# Design review: a minibinder against an Ilumatobacter oxidoreductase

The starting design was a 70-residue helical minibinder, modelled on a surface made mostly of loops in a putative thiol-disulfide oxidoreductase from Ilumatobacter.

Starting design: QKFSIEEQLKDIFYIMQQPKEDIKELIREFKEKYNAKDVLEFYIQNIGKKIDSFDELIEKYEEFIKKKNQ

Target, possibly one domain of the protein: MTSIFSARRRPWAALCAAALLAVSSCGGDSGADGARLPEVDLTDADGNVVPSASLVGEPLVVNFWYSTCPPCTKEMREFAAVHAERGDDVRFIGINPLDDGPSMVEFAAERGVTYELLRDELAEMQTELEITSFPVTLFVTSDGTILEQTGVIDEAGLESRIDELLDADGDASA

Here is the predicted structure of the unmutated complex.
């Protein structure tokens, strides 16, 4: 009989305006200046905690995906190819809110991905970023600022945004 | 233990109405209670979307399952 709702002691009739909270965040499209990579606990494939704050310090390409998302998996070989060329210039990180660690690693490896994979097992980072469709790619400066957020992206688009990220990051450090 | 899809969807609908700061713990409790990968996948696709009623949620879930089984 015990529902997860009973632990909160909130009546079902509390039709809280959770929608009001979501409406206040409508400006989260690409080009949002000053938005920062959310600080949450991620986990690696083995279940070790990886705080997202520990990723900040170098330019990042952060890709949100899961294995049963067809457009996510279609772009993975292009990500793998660009990572082979540009991975010394920017750090690639795949973030997966759905798959278990072994499944995540196996699916990505079959598509040539060798970069770091983390789990957002409670969908906390996805929720903070208000990600409503997959895939999503973030381009994050070394100080943790989200320079751009894109949906589906091809190799040329990824290369172009990496160039823009490195230009912006170099300017900040000057 | 097997739970009906309706029970899972009622809990997800409730979670979707909650403030962001409450969602993390509610999702942990949901995952402890249910072995519900399909409902979780549906939830992940609909985070941040406005779903005004449980009937609308059920319609969207049925569309999701139909597409997934194609």
């Amino acid at each position: 009989m015990t529902s997860i709702f009973s632990a909160r002691r909130r009546p079902w009739a509390a039709l809280c305006a959770a929608a009001l909270l979501a409406v206040s965040s409508c400006g989260g499209d690409s080009g949002a200046d000053g938005a920062r990579l959310p600080e949450v606990d991620l986990t690696d494939a083995d279940g070790n905690v990886v705080p997202s704050a520990s990723l900040v310090g170098e330019p990042l390409v952060v890709n949100f995906w899961y294995s049963t998302c067809p457009p996510c998996t279609k772009e993975m070989r292009e990500f793998a190819a660009v990572h082979a060329e540009r991975g010394d210039d920017v750090r690639f990180i795949g973030i997966n809110p759905l798959d278990d660690g072994p499944s995540m690693v196996e699916f990505a490896a079959e598509r040539g991905v060798t970069y770091e994979l983390l789990r957002d097992e409670l969908a906390e980072m996805q929720t903070e970023l208000e990600i409503t469709s997959f895939p999503v790619t973030l381009f994050v400066t070394s100080d943790g600022t989200i320079l751009e957020q894109t949906g589906v992206i091809d190799e040329a688009g990824l290369e172009s945004r990496i160039d823009e990220l490195l230009d912006a990051d170099g300017d900040a450090s000057a | 233990q097997k739970f009906s899809i309706e029970e899972q969807l009622k809990d997800i609908f409730y979670i979707m109405q909650q403030p962001k700061e409450d969602i993390k713990e509610l999702i942990r409790e949901f995952k402890e209670k249910y072995n519900a990968k399909d409902v979780l996948e549906f939830y992940i696709q609909n985070i941040g979307k406005k779903i005004d009623s449980f009937d609308e949620l059920i319609e969207k879930y049925e569309e999701f399952i139909k597409k997934k089984n194609q």

On binder helix 2, Lys20 and Lys24 formed salt bridges with target Glu130 and Glu124, Ile27 and Arg28 rested on target Leu122, and Lys31 reached the target backbone. Helix 3 lay across target Tyr66, Leu98 and Phe134, and the following loop met target Gln126 and Thr132. On helix 1, Asp11 and Tyr14 touched target Phe5.

All structures and all shifts in binding described here were computed, and none was checked by experiment.

## 1. Gly48 to His

Binder Gly48, in the loop after helix 3, only grazed target Thr132. Set against the parent sequence (the best design so far), the His mutant was predicted to be inferior and was dropped. It could not be placed reliably on the target. The loop may need glycine's small size or backbone freedom.

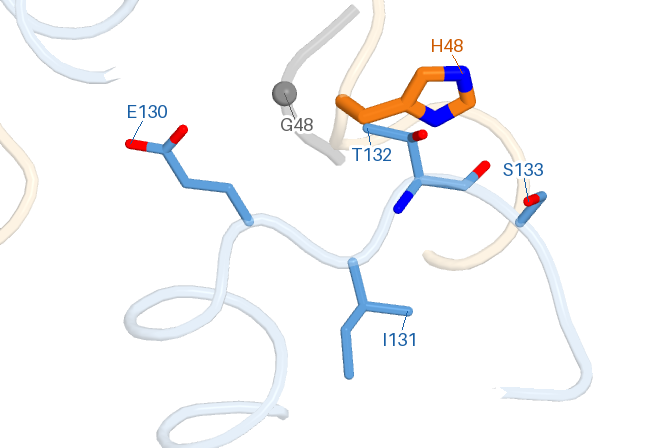
Gly48 to His is overlaid on the parent pose near target Glu130, Ile131, Thr132 and Ser133, with the old residue gray, the new orange and the target's blue. In every panel, a dashed line is a polar contact in that particular model; the text follows the consensus of the predictions, so the two can differ.

## 2. Asp22 to Gln, Glu41 to Val and Ile44 to Val

Binder Asp22, on helix 2, had no lasting contact. On helix 3, Glu41 lay against target Tyr66 and Leu98 and hydrogen-bonded to Thr68. Binder Ile44 nestled among target Pro97, Leu98 and Phe134, its backbone bonding to Gln126.

Owing to these changes, the modelled complex weakened, and the parent sequence stayed. No dependable pose emerged. Valine's shorter reach could have cost packing at either helix 3 site, but the effects could not be separated.

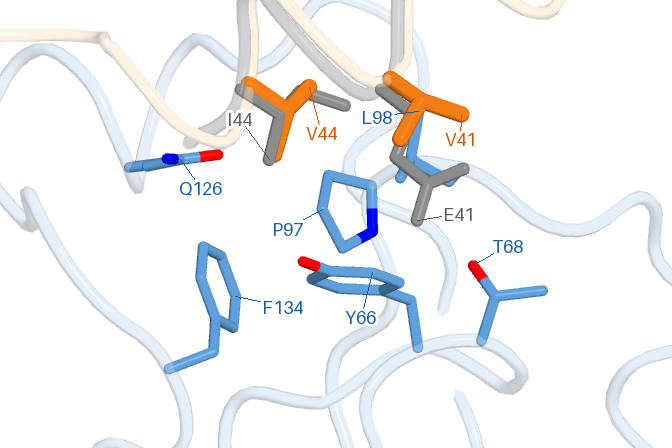
Ile44 to Val and Glu41 to Val appear with target Tyr66, Thr68, Leu98 and Phe134.

## 3. Asp22 to Glu and Ile44 to Ala

Binder Asp22 lay outside the interface, whereas Ile44 covered the hydrophobic patch around target Leu98. Where these changes were made, predicted affinity fell sharply, and both were discarded. The binding position became uncertain. Removing most of the isoleucine side chain seemed a likelier cause than exchanging similar acids.

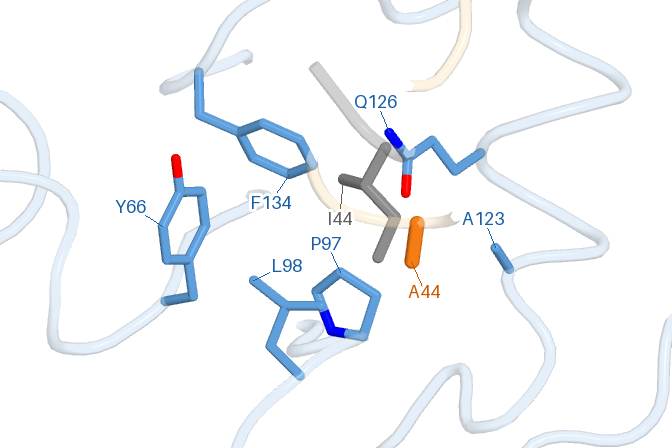
Ile44 to Ala is shown among target Tyr66, Pro97, Leu98 and Phe134.

## 4. Ile15 to Val

Binder Ile15, on helix 1, brushed target Phe5. Introduced here, valine was neutral for predicted binding and was not kept. It made no persistent contact, while binder Ile44 traded target Pro97 for Tyr66. The marginal Phe5 contact apparently mattered little.

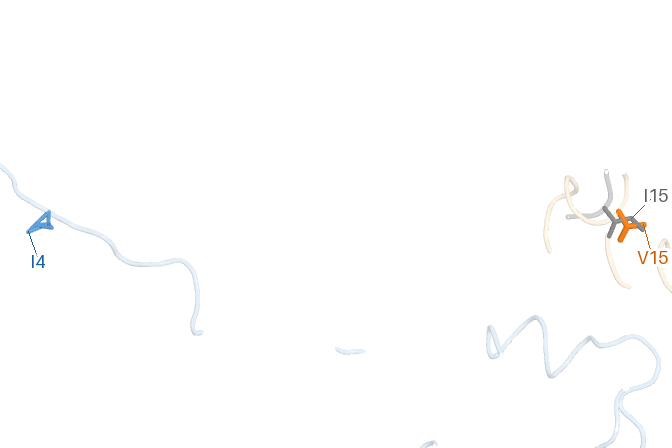
Ile15 to Val is shown near target Ile4.

## 5. Met16 to Arg

Binder Met16, also on helix 1, had no regular partner on the target. As I read the prediction, arginine was a non-event for binding, so methionine stayed. Arg16 found no partner either, although the pose shifted and binder Lys20 lost its packing against target Glu130.

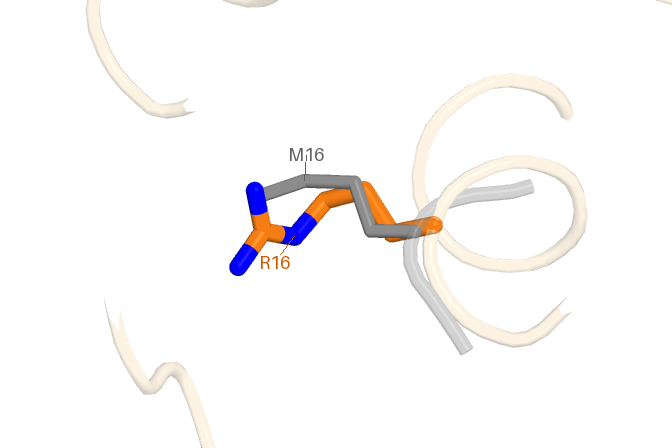
Met16 to Arg is shown with no target residue close enough to draw.

## 6. Lys20 to Pro, Ile44 to Leu and Ile47 to Gln

Binder Lys20 touched target Thr127 and paired with Glu130. Binder Ile44 occupied the hydrophobic patch, and Ile47, in the loop, leaned on target Gln126.

With these swapped in, the design ended up a far weaker binder in the model and was set aside. No trustworthy pose was found. Proline could have disturbed helix 2 while removing a salt bridge, and leucine's different branching may have fitted the patch poorly, but no single cause was isolated.

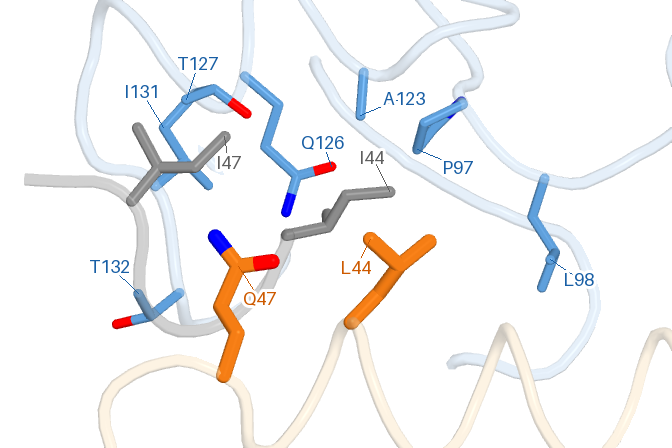
Ile44 to Leu and Ile47 to Gln appear with target Pro97, Leu98, Gln126 and Thr127.

## 7. Gln45 to Tyr and Lys49 to Leu

Binder Gln45, on helix 3, hydrogen-bonded to target Tyr66, and the binder's loop residue Lys49 rested on target Thr132. Compared with the parent sequence, this mutant's computed binding was inferior, and it was rejected. Its placement was unresolved. A bulky ring may have disrupted the bond to Tyr66, though the loop change could also have contributed.

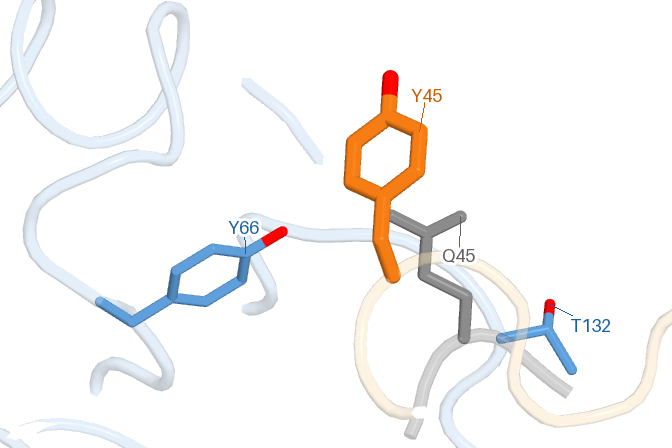
Gln45 to Tyr is shown beside target Tyr66 and Thr132.

## 8. Gln17 to Val and Lys20 to Ser

Binder Gln17, on helix 1, had no stable contact, while Lys20 met target Thr127 and Glu130. With both changes, the predicted complex weakened, so neither was retained. The model settled on no clear pose. Serine is short and uncharged, making the loss of the salt bridge a plausible but unproven explanation.

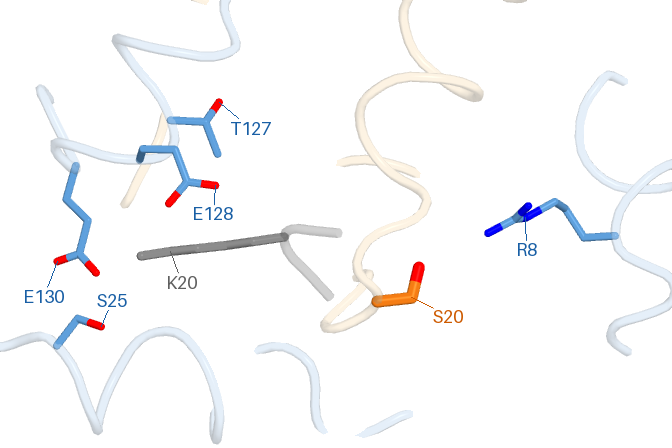
Lys20 to Ser is overlaid on the parent pose near target Thr127, Glu128 and Glu130.

## 9. Ile47 to Thr

Binder Ile47 lay against target Gln126. Where threonine replaced it, predicted affinity was preserved, and the parent sequence stood. Thr47 hydrogen-bonded to the same glutamine, suggesting that a polar contact could substitute for nonpolar packing here.

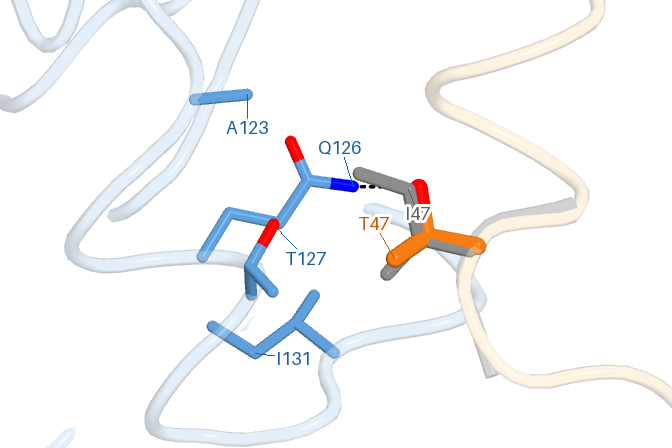
Ile47 to Thr is shown with target Ala123, Gln126, Thr127 and Ile131.

## 10. Lys31 to Arg

Binder Lys31, on helix 2, donated a hydrogen bond to the backbone of target Glu121. Introduced here, arginine was an improvement for predicted binding and entered the parent sequence.

Arg31 bonded to the backbones of both target Pro97 and Glu121 and lay against Glu121, while binder Ile44 gained contact with target Tyr66. Arginine's broad guanidinium group can donate hydrogen bonds in several directions. Bridging these target loops probably outweighed any repulsion from target Arg119 nearby.

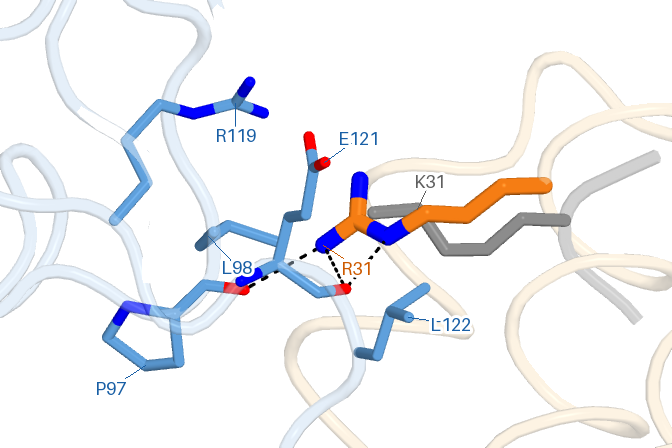
Lys31 to Arg is shown with target Pro97, Arg119 and Glu121.

## 11. Tyr14 to Glu and Asp22 to Gln

Binder Tyr14 had originally touched target Phe5 and Trp12, but in the current parent neither it nor Asp22 held a consistent contact. By my reading, the pair was a gain for predicted binding, and both were carried forward.

Neither new residue engaged the target, and binder Ile44 lost contact with target Phe134. The contacts did not explain the gain.

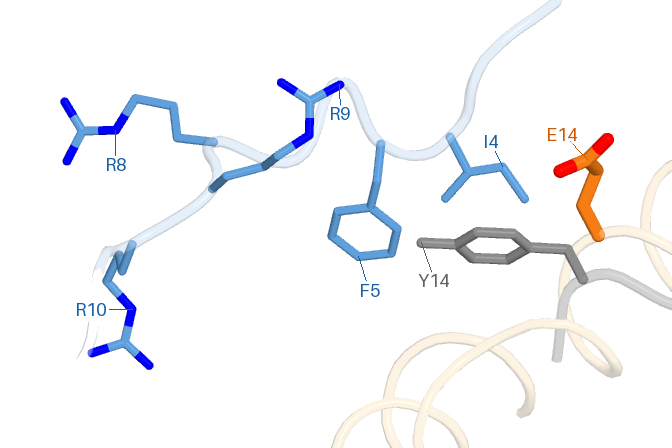
Tyr14 to Glu is shown near target Phe5, Arg8, Arg9 and Arg10.

## 12. Glu41 to Ile

Binder Glu41 lay along target Tyr66 and Leu98 and hydrogen-bonded to Thr68. With isoleucine swapped in, the design was expected to bind far more weakly, so glutamate stayed.

The mutant had no reliable pose. Isoleucine, like the valine in mutant 2, branches near the backbone and lacks a polar tip. The site probably needs both a slender stem for packing and a hydrogen-bond acceptor.

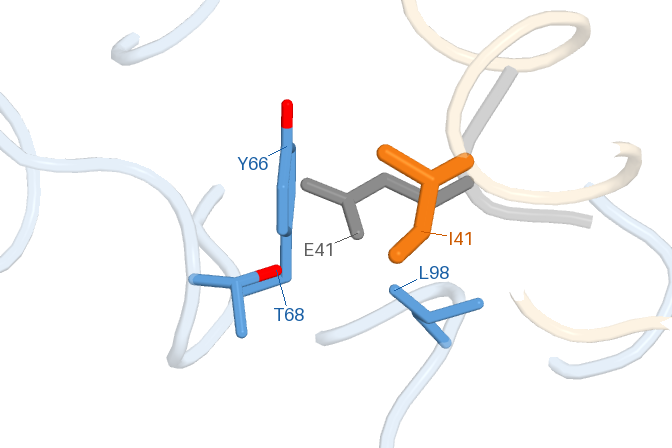
Glu41 to Ile is shown with target Tyr66, Thr68 and Leu98.

## 13. Arg31 to Phe

Binder Arg31 bridged the backbones of target Pro97 and Glu121. Set against the parent sequence, the Phe mutant was predicted to be far inferior and was discarded. It could not be positioned with confidence. A phenyl ring cannot replace those hydrogen bonds, and its rigid bulk may also have crowded the loops.

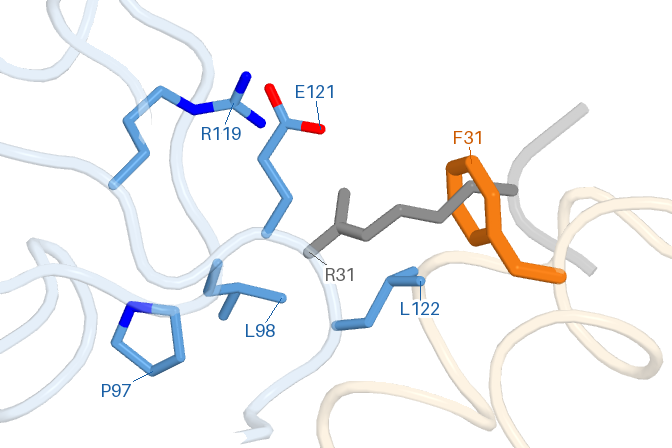
Arg31 to Phe is shown among target Pro97, Leu98, Arg119 and Glu121.

## 14. Lys37 to Arg

Binder Lys37, on helix 3, had begun with a salt bridge to target Asp99, but in this parent it only skimmed target Leu98 and Asp99. Owing to the change to arginine, the modelled complex strengthened, and this mutant became the parent sequence.

Arg37 formed a salt bridge with target Asp99, rested on Leu98 and hydrogen-bonded to Ser67 and Thr68. Its longer reach and extra donors probably let it hold both target loops at once.

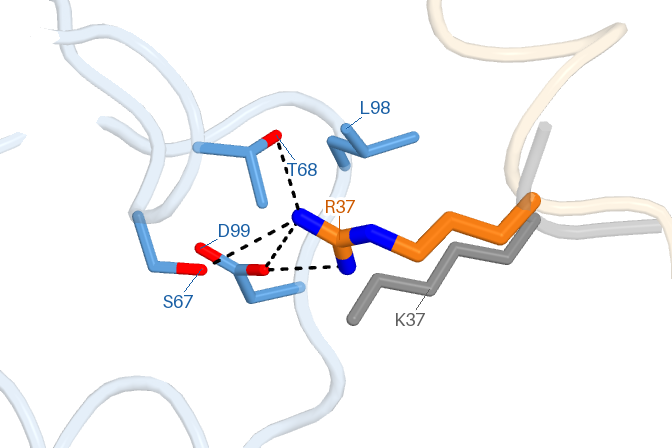
Lys37 to Arg is shown with target Ser67, Thr68, Leu98 and Asp99.

## 15. Lys24 to Asn

Binder Lys24, on helix 2, stretched over target Leu122 to form a salt bridge with Glu124. Where asparagine took its place, computed affinity dropped steeply, and lysine was retained.

Asn24 still touched target Glu124 and hydrogen-bonded to it, but the charge pairing and Leu122 contact were gone. A new salt bridge from binder Lys20 to target Glu128 did not compensate. Length and positive charge probably both mattered.

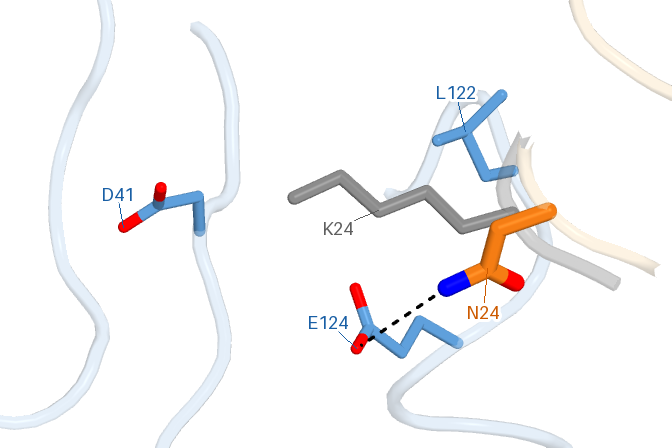
Lys24 to Asn is shown with target Asp41, Leu122 and Glu124.

## 16. Arg31 to Val

Binder Arg31 still linked target Pro97 and Glu121 through their backbones. Introduced here, valine was a setback for predicted binding and was not adopted. Val31 made no sustained contact. Together with the lysine and phenylalanine results, this suggested a need for a long hydrogen-bond donor.

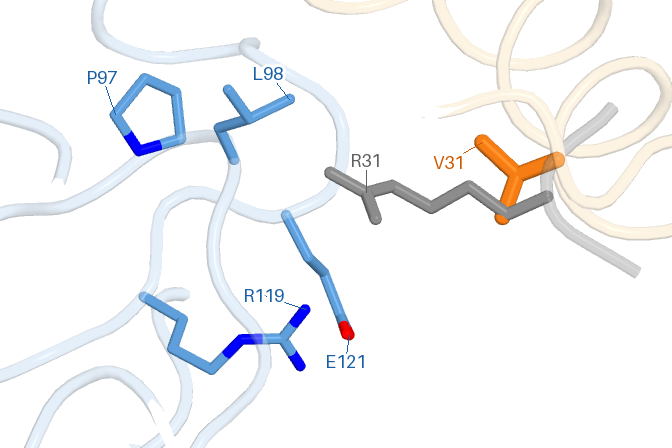
Arg31 to Val is shown near target Pro97, Leu98, Arg119 and Glu121.

## 17. Gln45 to Asn, Ile47 to Gln and Phe54 to Leu

Binder Gln45 hydrogen-bonded to target Tyr66, and binder Ile47 leaned on target Gln126. Phe54, on binder helix 4, had no lasting contact. As I saw it, the combination was a gain for predicted binding, and all three changes were kept.

Asn45 preserved the bond to target Tyr66, while Leu54 stayed out of the interface. Gln47 touched target Gln126 and Thr127 and hydrogen-bonded to the latter. Binder Arg37 and Ile44 added packing against target Thr68 and Gln126, respectively. The Thr127 bond may have helped, but no change was tested alone. Gln47 had also appeared in mutant 6, hinting that its companions there caused that loss.

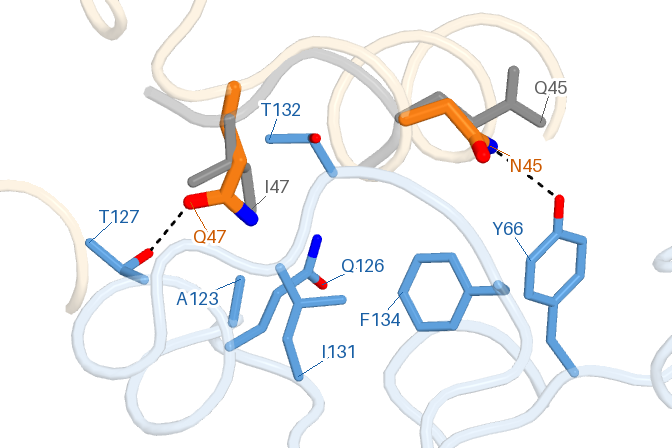
Ile47 to Gln and Gln45 to Asn appear with target Tyr66, Gln126 and Thr127.

## The final design

Mutant 17 was the best overall, with a confidently modelled interface and far better predicted binding than the start. It carried Tyr14 to Glu, Asp22 to Gln, Lys31 to Arg, Lys37 to Arg, Gln45 to Asn, Ile47 to Gln and Phe54 to Leu.

Final sequence: QKFSIEEQLKDIFEIMQQPKEQIKELIREFREKYNARDVLEFYINNQGKKIDSLDELIEKYEEFIKKKNQ

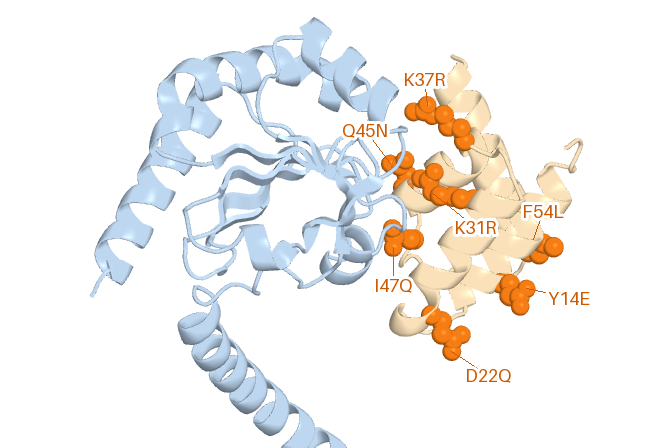
The final complex is shown with the target pale blue, the binder pale orange and side chains that differ from the start as orange spheres.

## What this target wants from a binder

The predictions favored an interface carried by binder helices 2 and 3, with long, positive side chains facing the target's acids and backbone oxygens. Arginine outperformed lysine at binder positions 31 and 37, in each case spanning separate target loops. Binder Lys24 was favored opposite target Glu124, and binder Glu41 against target Tyr66, Thr68 and Leu98.

On weaker evidence from combined changes, the predictions favored binder Ile44 on the hydrophobic patch, Lys20 near target Glu130, and amides at binder positions 45 and 47, facing target Tyr66 and Thr127. Binder Ile27 and Arg28 covered target Leu122 but were never varied, while positions 14 to 16 tolerated the substitutions tried.

The predictions argued against shortening binder Lys24, against hydrophobic replacements for Arg31 or Glu41 and, less certainly, against trimming or reshaping Ile44. They also disfavored histidine in place of the loop's Gly48.